# Side-chain swaps in a minibinder against a DUF5680 protein

The target, a DUF5680 domain-containing protein from Candidatus Wolfebacteria: MIVRDAVLKEAKHVFFAAMLAGYVGDGDGVTKTKESITGCTTIQFVRGSYKVVDYYYTTPHSDRSAGMTMIFFGGMPVWWMSYGGSYPKEVIPLLKDALGAAYVCHFFNGGRGPKAHTRIGMRYENVVEPGGNFVQFKGREEIRFDHDQAGEVLGFHEYFGGSLI

The starting minibinder, 73 residues long: GLRRITVSFDSDDARGPRTVEVTFDVDDSITEVDEIKVALYLHLKASGDADDIAAFKAYVEQRDENEGFYVRE

The site centers on a target helix bearing D97, A101, V104 and C105, followed by a loop with H106 and F107. The target's P114, K115 and H117 lie along one side, and K9, K12 and H13 along another. The binder meets this surface with two helices and the loop after helix 2.

All structures and binding effects here come from calculation, not experiment. Each variant is built on the baseline, the best design so far, and compared with it.

## The ends of the binder's helices

D64N replaces the aspartate in the loop after helix 2, which forms a salt bridge with the target's K9. The swap is predicted to be tolerated, with no gain, and is not kept. N64 has no stable partner, and the binder's E61 also loses its hydrogen bond to the target's H106. These peripheral links probably contribute little, as is common where water competes for polar groups.

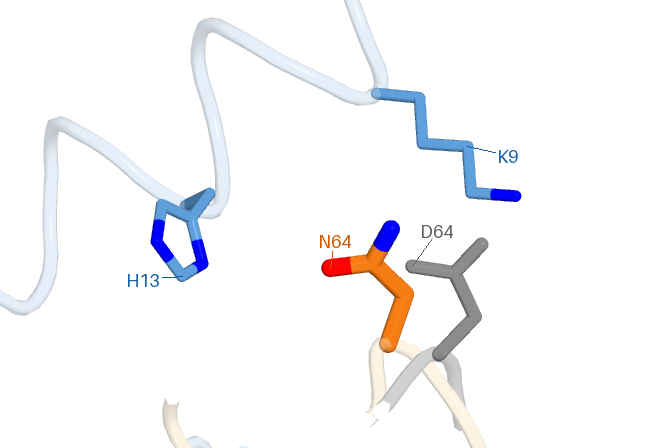
D64N near the target's K9 and H13, with the old side chain in gray, the new one in orange and target residues in blue. Only one of the repeated predictions is pictured each time, with dashes for its possible hydrogen bonds; some don't hold up in repeat predictions, and the text doesn't count them.

E35L changes a helix 1 glutamate that rests against the target's F107 and K115 and pairs with the lysine's charge. Predicted binding is far weaker, so E35 stays. The calculation finds no reliable placement for this variant, leaving no new contacts to read. A plausible cause is that leucine cannot complement the positive charge of K115.

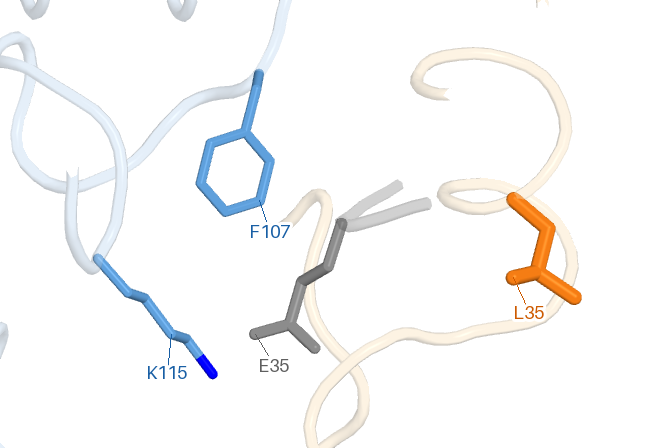
E35L laid onto the earlier design's pose, with the target's F107 and K115.

D34V alters the neighboring aspartate, which lies against the target's F107. The calculation is indifferent to it, and the baseline stands. Valine touches the same ring, suggesting that this contact needs no negative charge and gains little from a greasier side chain.

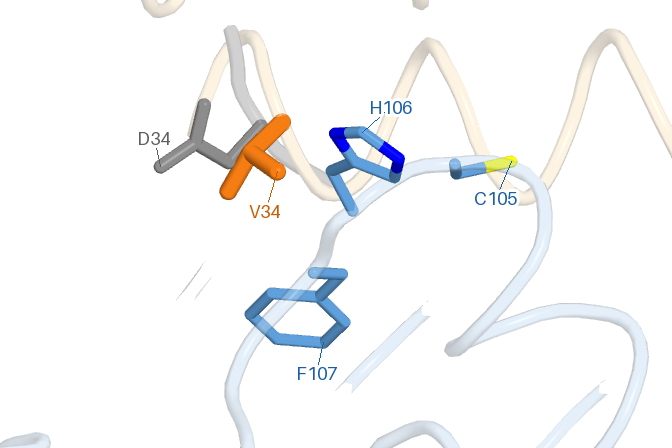
D34V with the target's C105, H106 and F107.

K37G removes a helix 1 side chain that only grazes the target's C105. It is predicted to be severely damaging and is dropped. G37 remains marginal to C105. The binder's R63 gains a hydrogen bond to the C105 backbone, and its E65 touches the target's K9 while D64 loses that salt bridge. These shifts hardly explain so large a loss. Glycine's flexibility may destabilize the helix that presents much of the binding face.

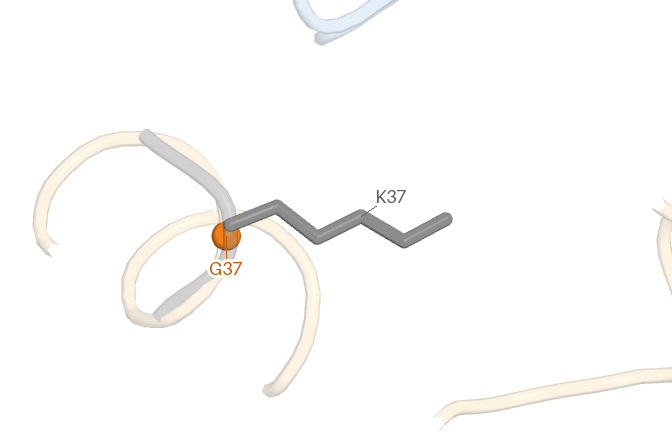
K37G, with no target residue close enough to be drawn.

V60A shortens a helix 2 residue in contact with the target's C105 and H106. The swap is predicted to be harmless but no improvement, so V60 remains. Alanine keeps both neighbors and hydrogen-bonds to H106 through its backbone. The binder's D64 and E65 gain links to the target's H13 and K12, while its E35 loses the K115 salt bridge, L42 leaves A101 and E61 loses its bond to H106. Valine's extra bulk seems dispensable, though these changes may offset one another.

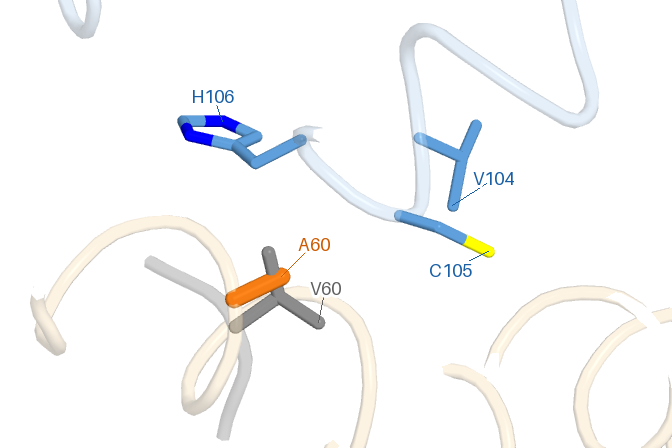
V60A with the target's V104, C105 and H106.

D64E lengthens the loop acid that pairs with the target's K9. Predicted binding is essentially unchanged, and the swap is set aside. Glutamate preserves the salt bridge. Together with D64N, this suggests that neither reach nor charge is decisive here.

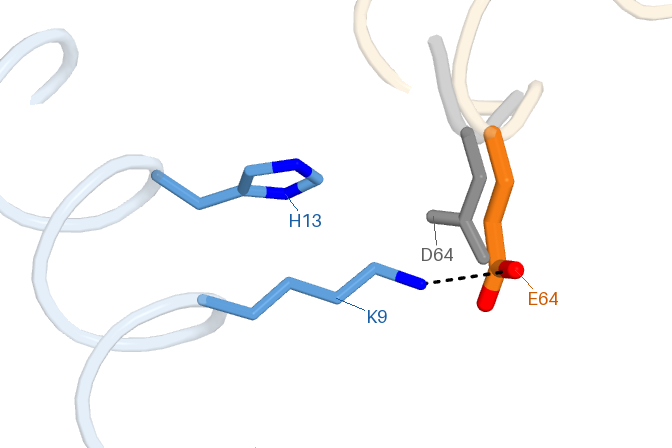
D64E with the target's K9 and H13.

E35M puts methionine in place of the glutamate beside the target's F107 and K115. The calculation strongly disfavors it, and the baseline is retained. As with leucine, no dependable bound arrangement emerges. Methionine is flexible and about as long as glutamate, so the missing acid is a likelier cause than a poor fit.

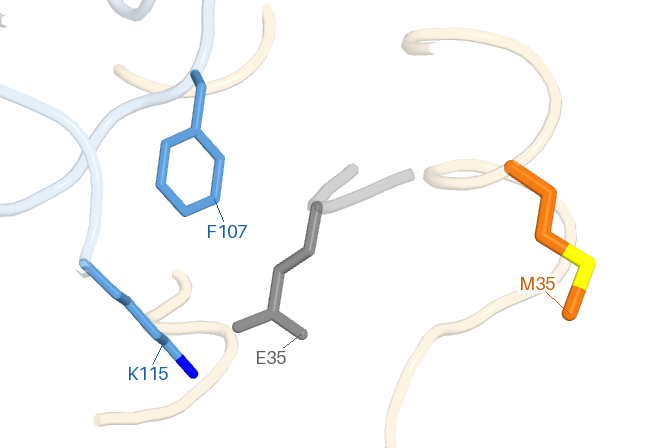
E35M laid onto the earlier design's pose, with the target's F107 and K115.

## Helix 1 opposite the target's D97

K45R exchanges the lysine that forms a salt bridge with the target's D97. This is predicted to strengthen binding, and the variant becomes the baseline. R45 keeps the bridge despite approaching the target's similarly charged R119. Farther off, the binder's D64 gains a hydrogen bond to H13 and E65 a salt bridge with K12, while L42 loses contact with A101. Arginine's broad guanidinium group may engage the aspartate better. The distant gains are a less convincing explanation, since V60A makes them without benefit.

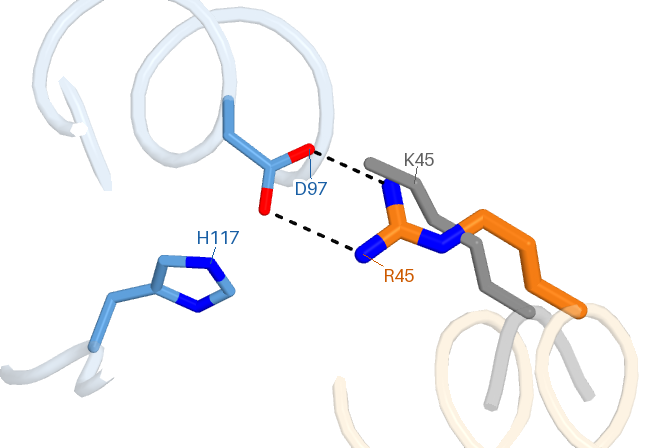
K45R with the target's D97 and H117.

R45F substitutes an aromatic ring for the arginine now paired with the target's D97 and close to R119. The variant is predicted to bind much worse, so R45 is kept. F45 finds no lasting partner. The binder's L42 regains A101, but its D64 and E65 lose their bonds to H13 and K12, and D64 sits less closely against K9. Relief from R119 apparently cannot make up for abandoning D97, which both basic side chains engage.

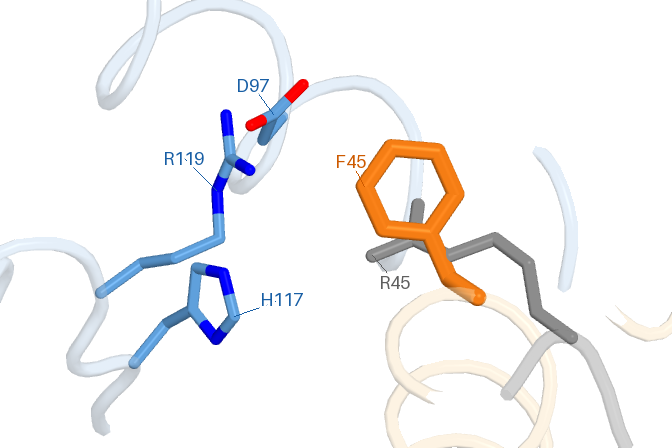
R45F with the target's D97, H117 and R119.

## The patch around the target's C105 and its borders

Y41F removes the hydroxyl from a helix 1 tyrosine that covers the target's A101, V104 and C105. The calculation treats it as neutral, leaving the baseline as it is. Phenylalanine covers the same residues, so the ring probably does the work on this nonpolar surface.

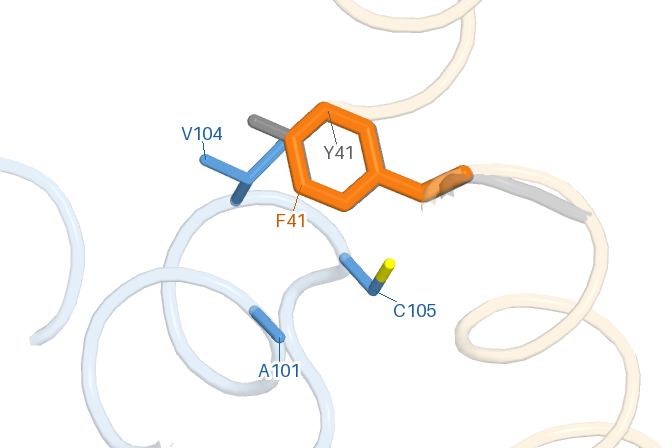
Y41F with the target's A101, V104 and C105.

E35R reverses the charge of the glutamate, which in this baseline touches the target's K115 and forms a salt bridge with it. The swap is predicted to be very harmful and is discarded. R35 still lies against K115, now bringing positive charges together. The binder's K37 gains contact with C105, while D64 and E65 lose their bonds to H13 and K12. Repulsion probably contributes, but the neutral replacements also fare badly, making loss of the acid the common thread.

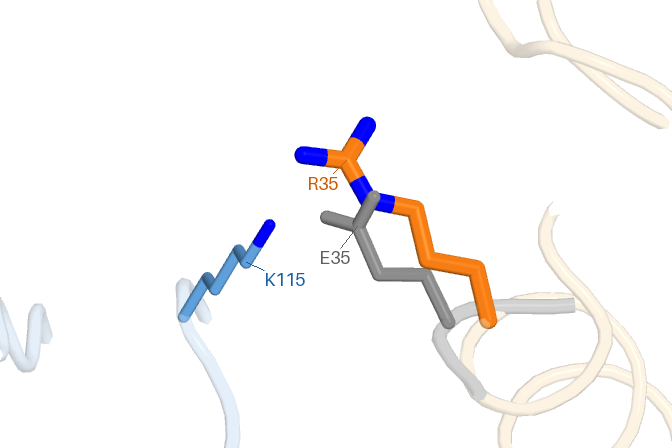
E35R with the target's K115.

Y41H brings a smaller, more polar ring to the tyrosine's place over the target's A101, V104 and C105. It is predicted to weaken binding and is not carried forward. Histidine keeps these neighbors. The binder's K37 gains contact and a backbone hydrogen bond with C105, and V38 reaches A101, but K57 leaves V104. Since phenylalanine is tolerated, the likely cost is poorer nonpolar coverage.

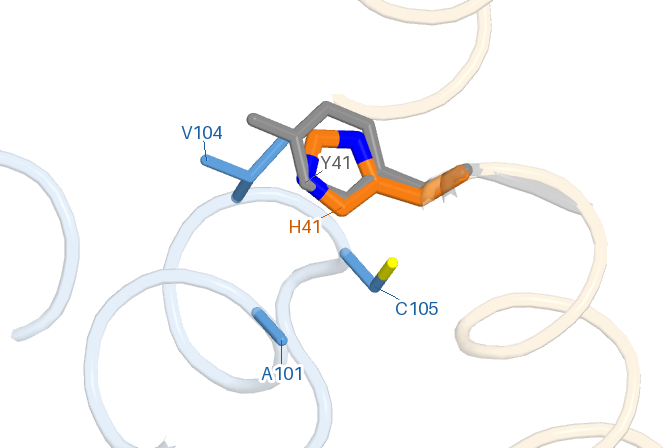
Y41H with the target's A101, V104 and C105.

V38E introduces an acid where valine nestles among the target's C105, F107 and P114. Predicted binding falls sharply, and V38 stays. Glutamate holds on to P114 alone. This hydrophobic recess probably suits a compact nonpolar group and offers little to repay a carboxylate for shedding its water.

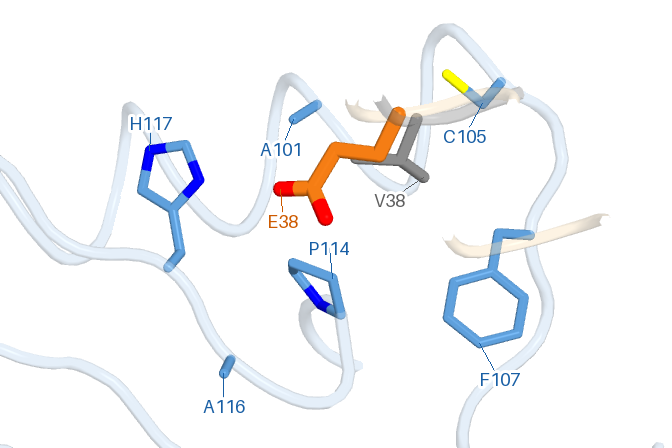
V38E with the target's A101, C105, F107, P114, A116 and H117.

Y41M trades the ring over the target's A101, V104 and C105 for a flexible chain. The variant is heavily disfavored by the calculation, so tyrosine remains. M41 reaches A101 and V104 but misses C105. The binder's V38 gains A101 and A102, D27 pairs with the target's R123, R45 moves away from R119, and D64 loses K9, hinting at a shifted binder. Hydrophobicity alone seems insufficient: every ring tried here reaches C105, and even histidine costs less than methionine.

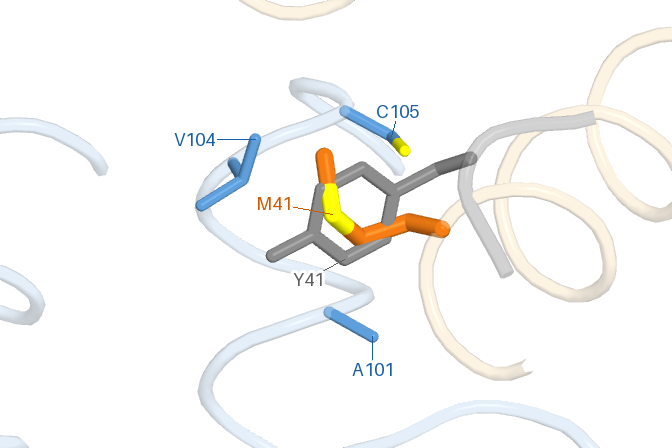
Y41M with the target's A101, V104 and C105.

F56Y adds a hydroxyl to the helix 2 ring that leans on the target's C105. The design is predicted to bind worse, and F56 is retained. Tyrosine makes the same contact, so the contacts do not explain the loss. The hydroxyl may be crowded or lack a hydrogen-bond partner.

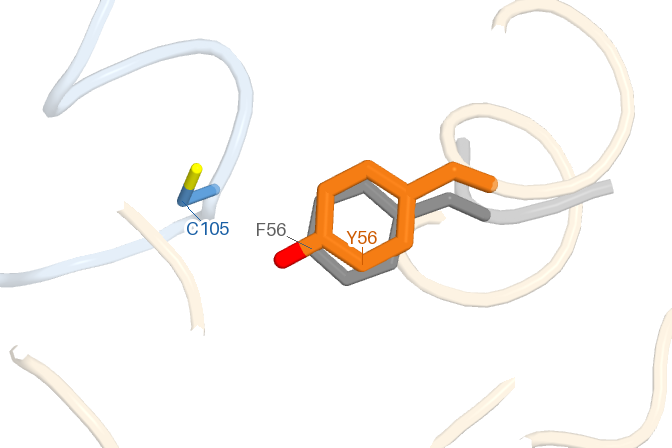
F56Y with the target's C105.

L42E places a charge on helix 1 where leucine touches the target's H117. The swap is predicted to be damaging and is left behind. E42 loses that contact and sits near the target's acidic D97, while the binder's D64 loses its bond to H13. Lost packing and repulsion between the acids probably both count.

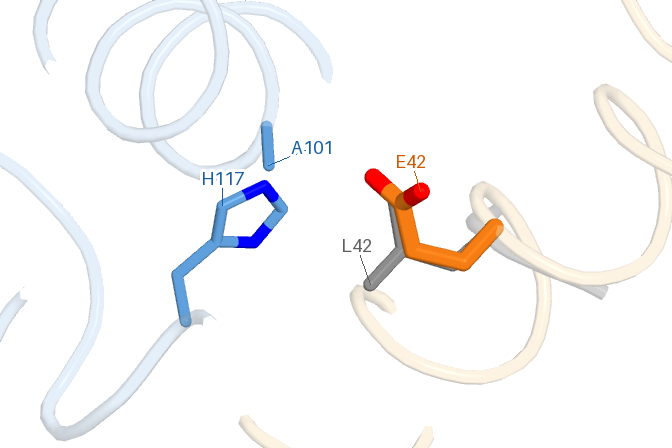
L42E with the target's A101 and H117.

## Helix 1 beside the target's F107 and K115

D34N converts the aspartate against the target's F107 into its neutral amide. This is predicted to be advantageous, and it joins K45R in the baseline. N34 still touches F107. The binder's E35 gains a hydrogen bond to the K115 backbone, and K37 now contacts C105 and hydrogen-bonds to its backbone, though V38 leaves F107. Removing the charge is unlikely to be the whole reason, since valine brings no gain on the earlier baseline. Asparagine may let this end of the helix seat better.

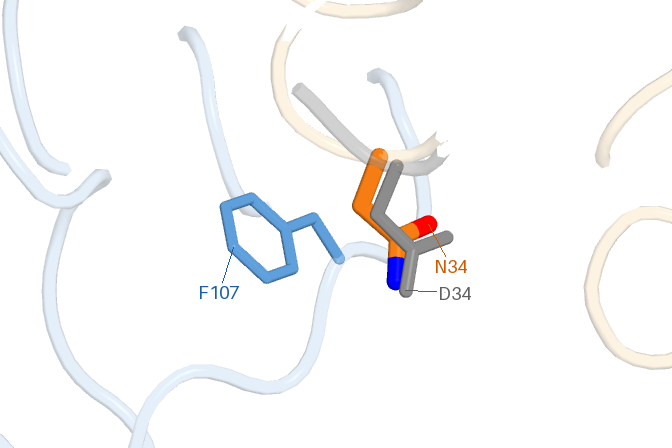
D34N with the target's F107.

E35D shortens the glutamate, which now touches the target's F107 and K115 and hydrogen-bonds to the K115 backbone. The swap is predicted to be tolerated without benefit, so E35 stays. D35 gives up F107 and the backbone bond but lies against K115 and forms a salt bridge with it, while the binder's V38 loses A101. Among the replacements tried here, only this acid preserves predicted binding, suggesting that charge matters more than length.

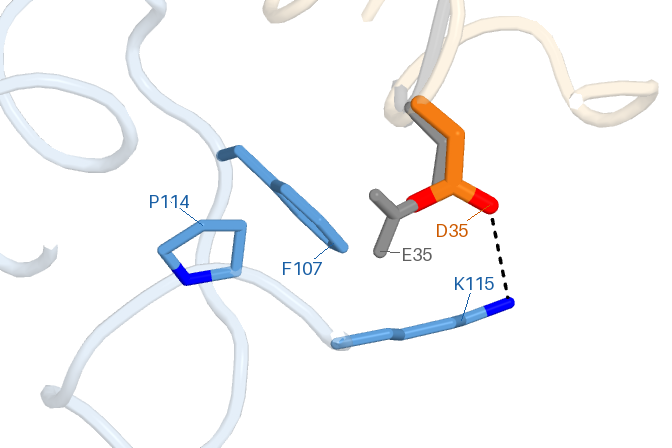
E35D with the target's F107, P114 and K115.

## The interface as a whole

The best design carries D34N + K45R. It is predicted to bind better than the starting design, and its interface is modelled with confidence.

Its sequence: GLRRITVSFDSDDARGPRTVEVTFDVDDSITEVNEIKVALYLHLRASGDADDIAAFKAYVEQRDENEGFYVRE

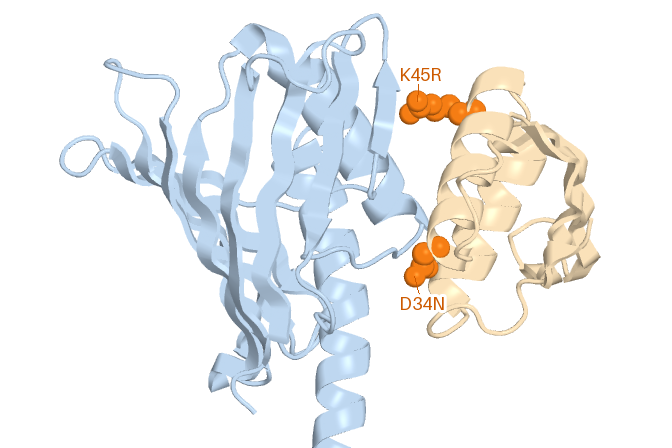
The whole final complex, with the target in pale blue, the binder in pale orange and the side chains that differ from the start as orange spheres.

The predictions favor nonpolar coverage of the target's A101, V104, C105 and P114. On the binder, that means tyrosine or phenylalanine at 41, valine at 38 and phenylalanine at 56, with leucine at 42 beside the target's H117.

Complementary charges flank this center. Binder position 35 favors an acid of either length near the target's K115, although the exact bond varies and the binder's E32 supplies the salt bridge in the final model. Position 45 favors a base facing the target's D97, with arginine ahead of lysine. Asparagine is the best residue tried at 34, beside the target's F107, and lysine is preferred to glycine at 37. Positions 60 and 64 accept the modest swaps tried.

The calculations advise against nonpolar or positive side chains at binder position 35, acids at 38 or 42, and glycine at 37. They also disfavor histidine or methionine at 41, phenylalanine at 45 and an added hydroxyl at 56.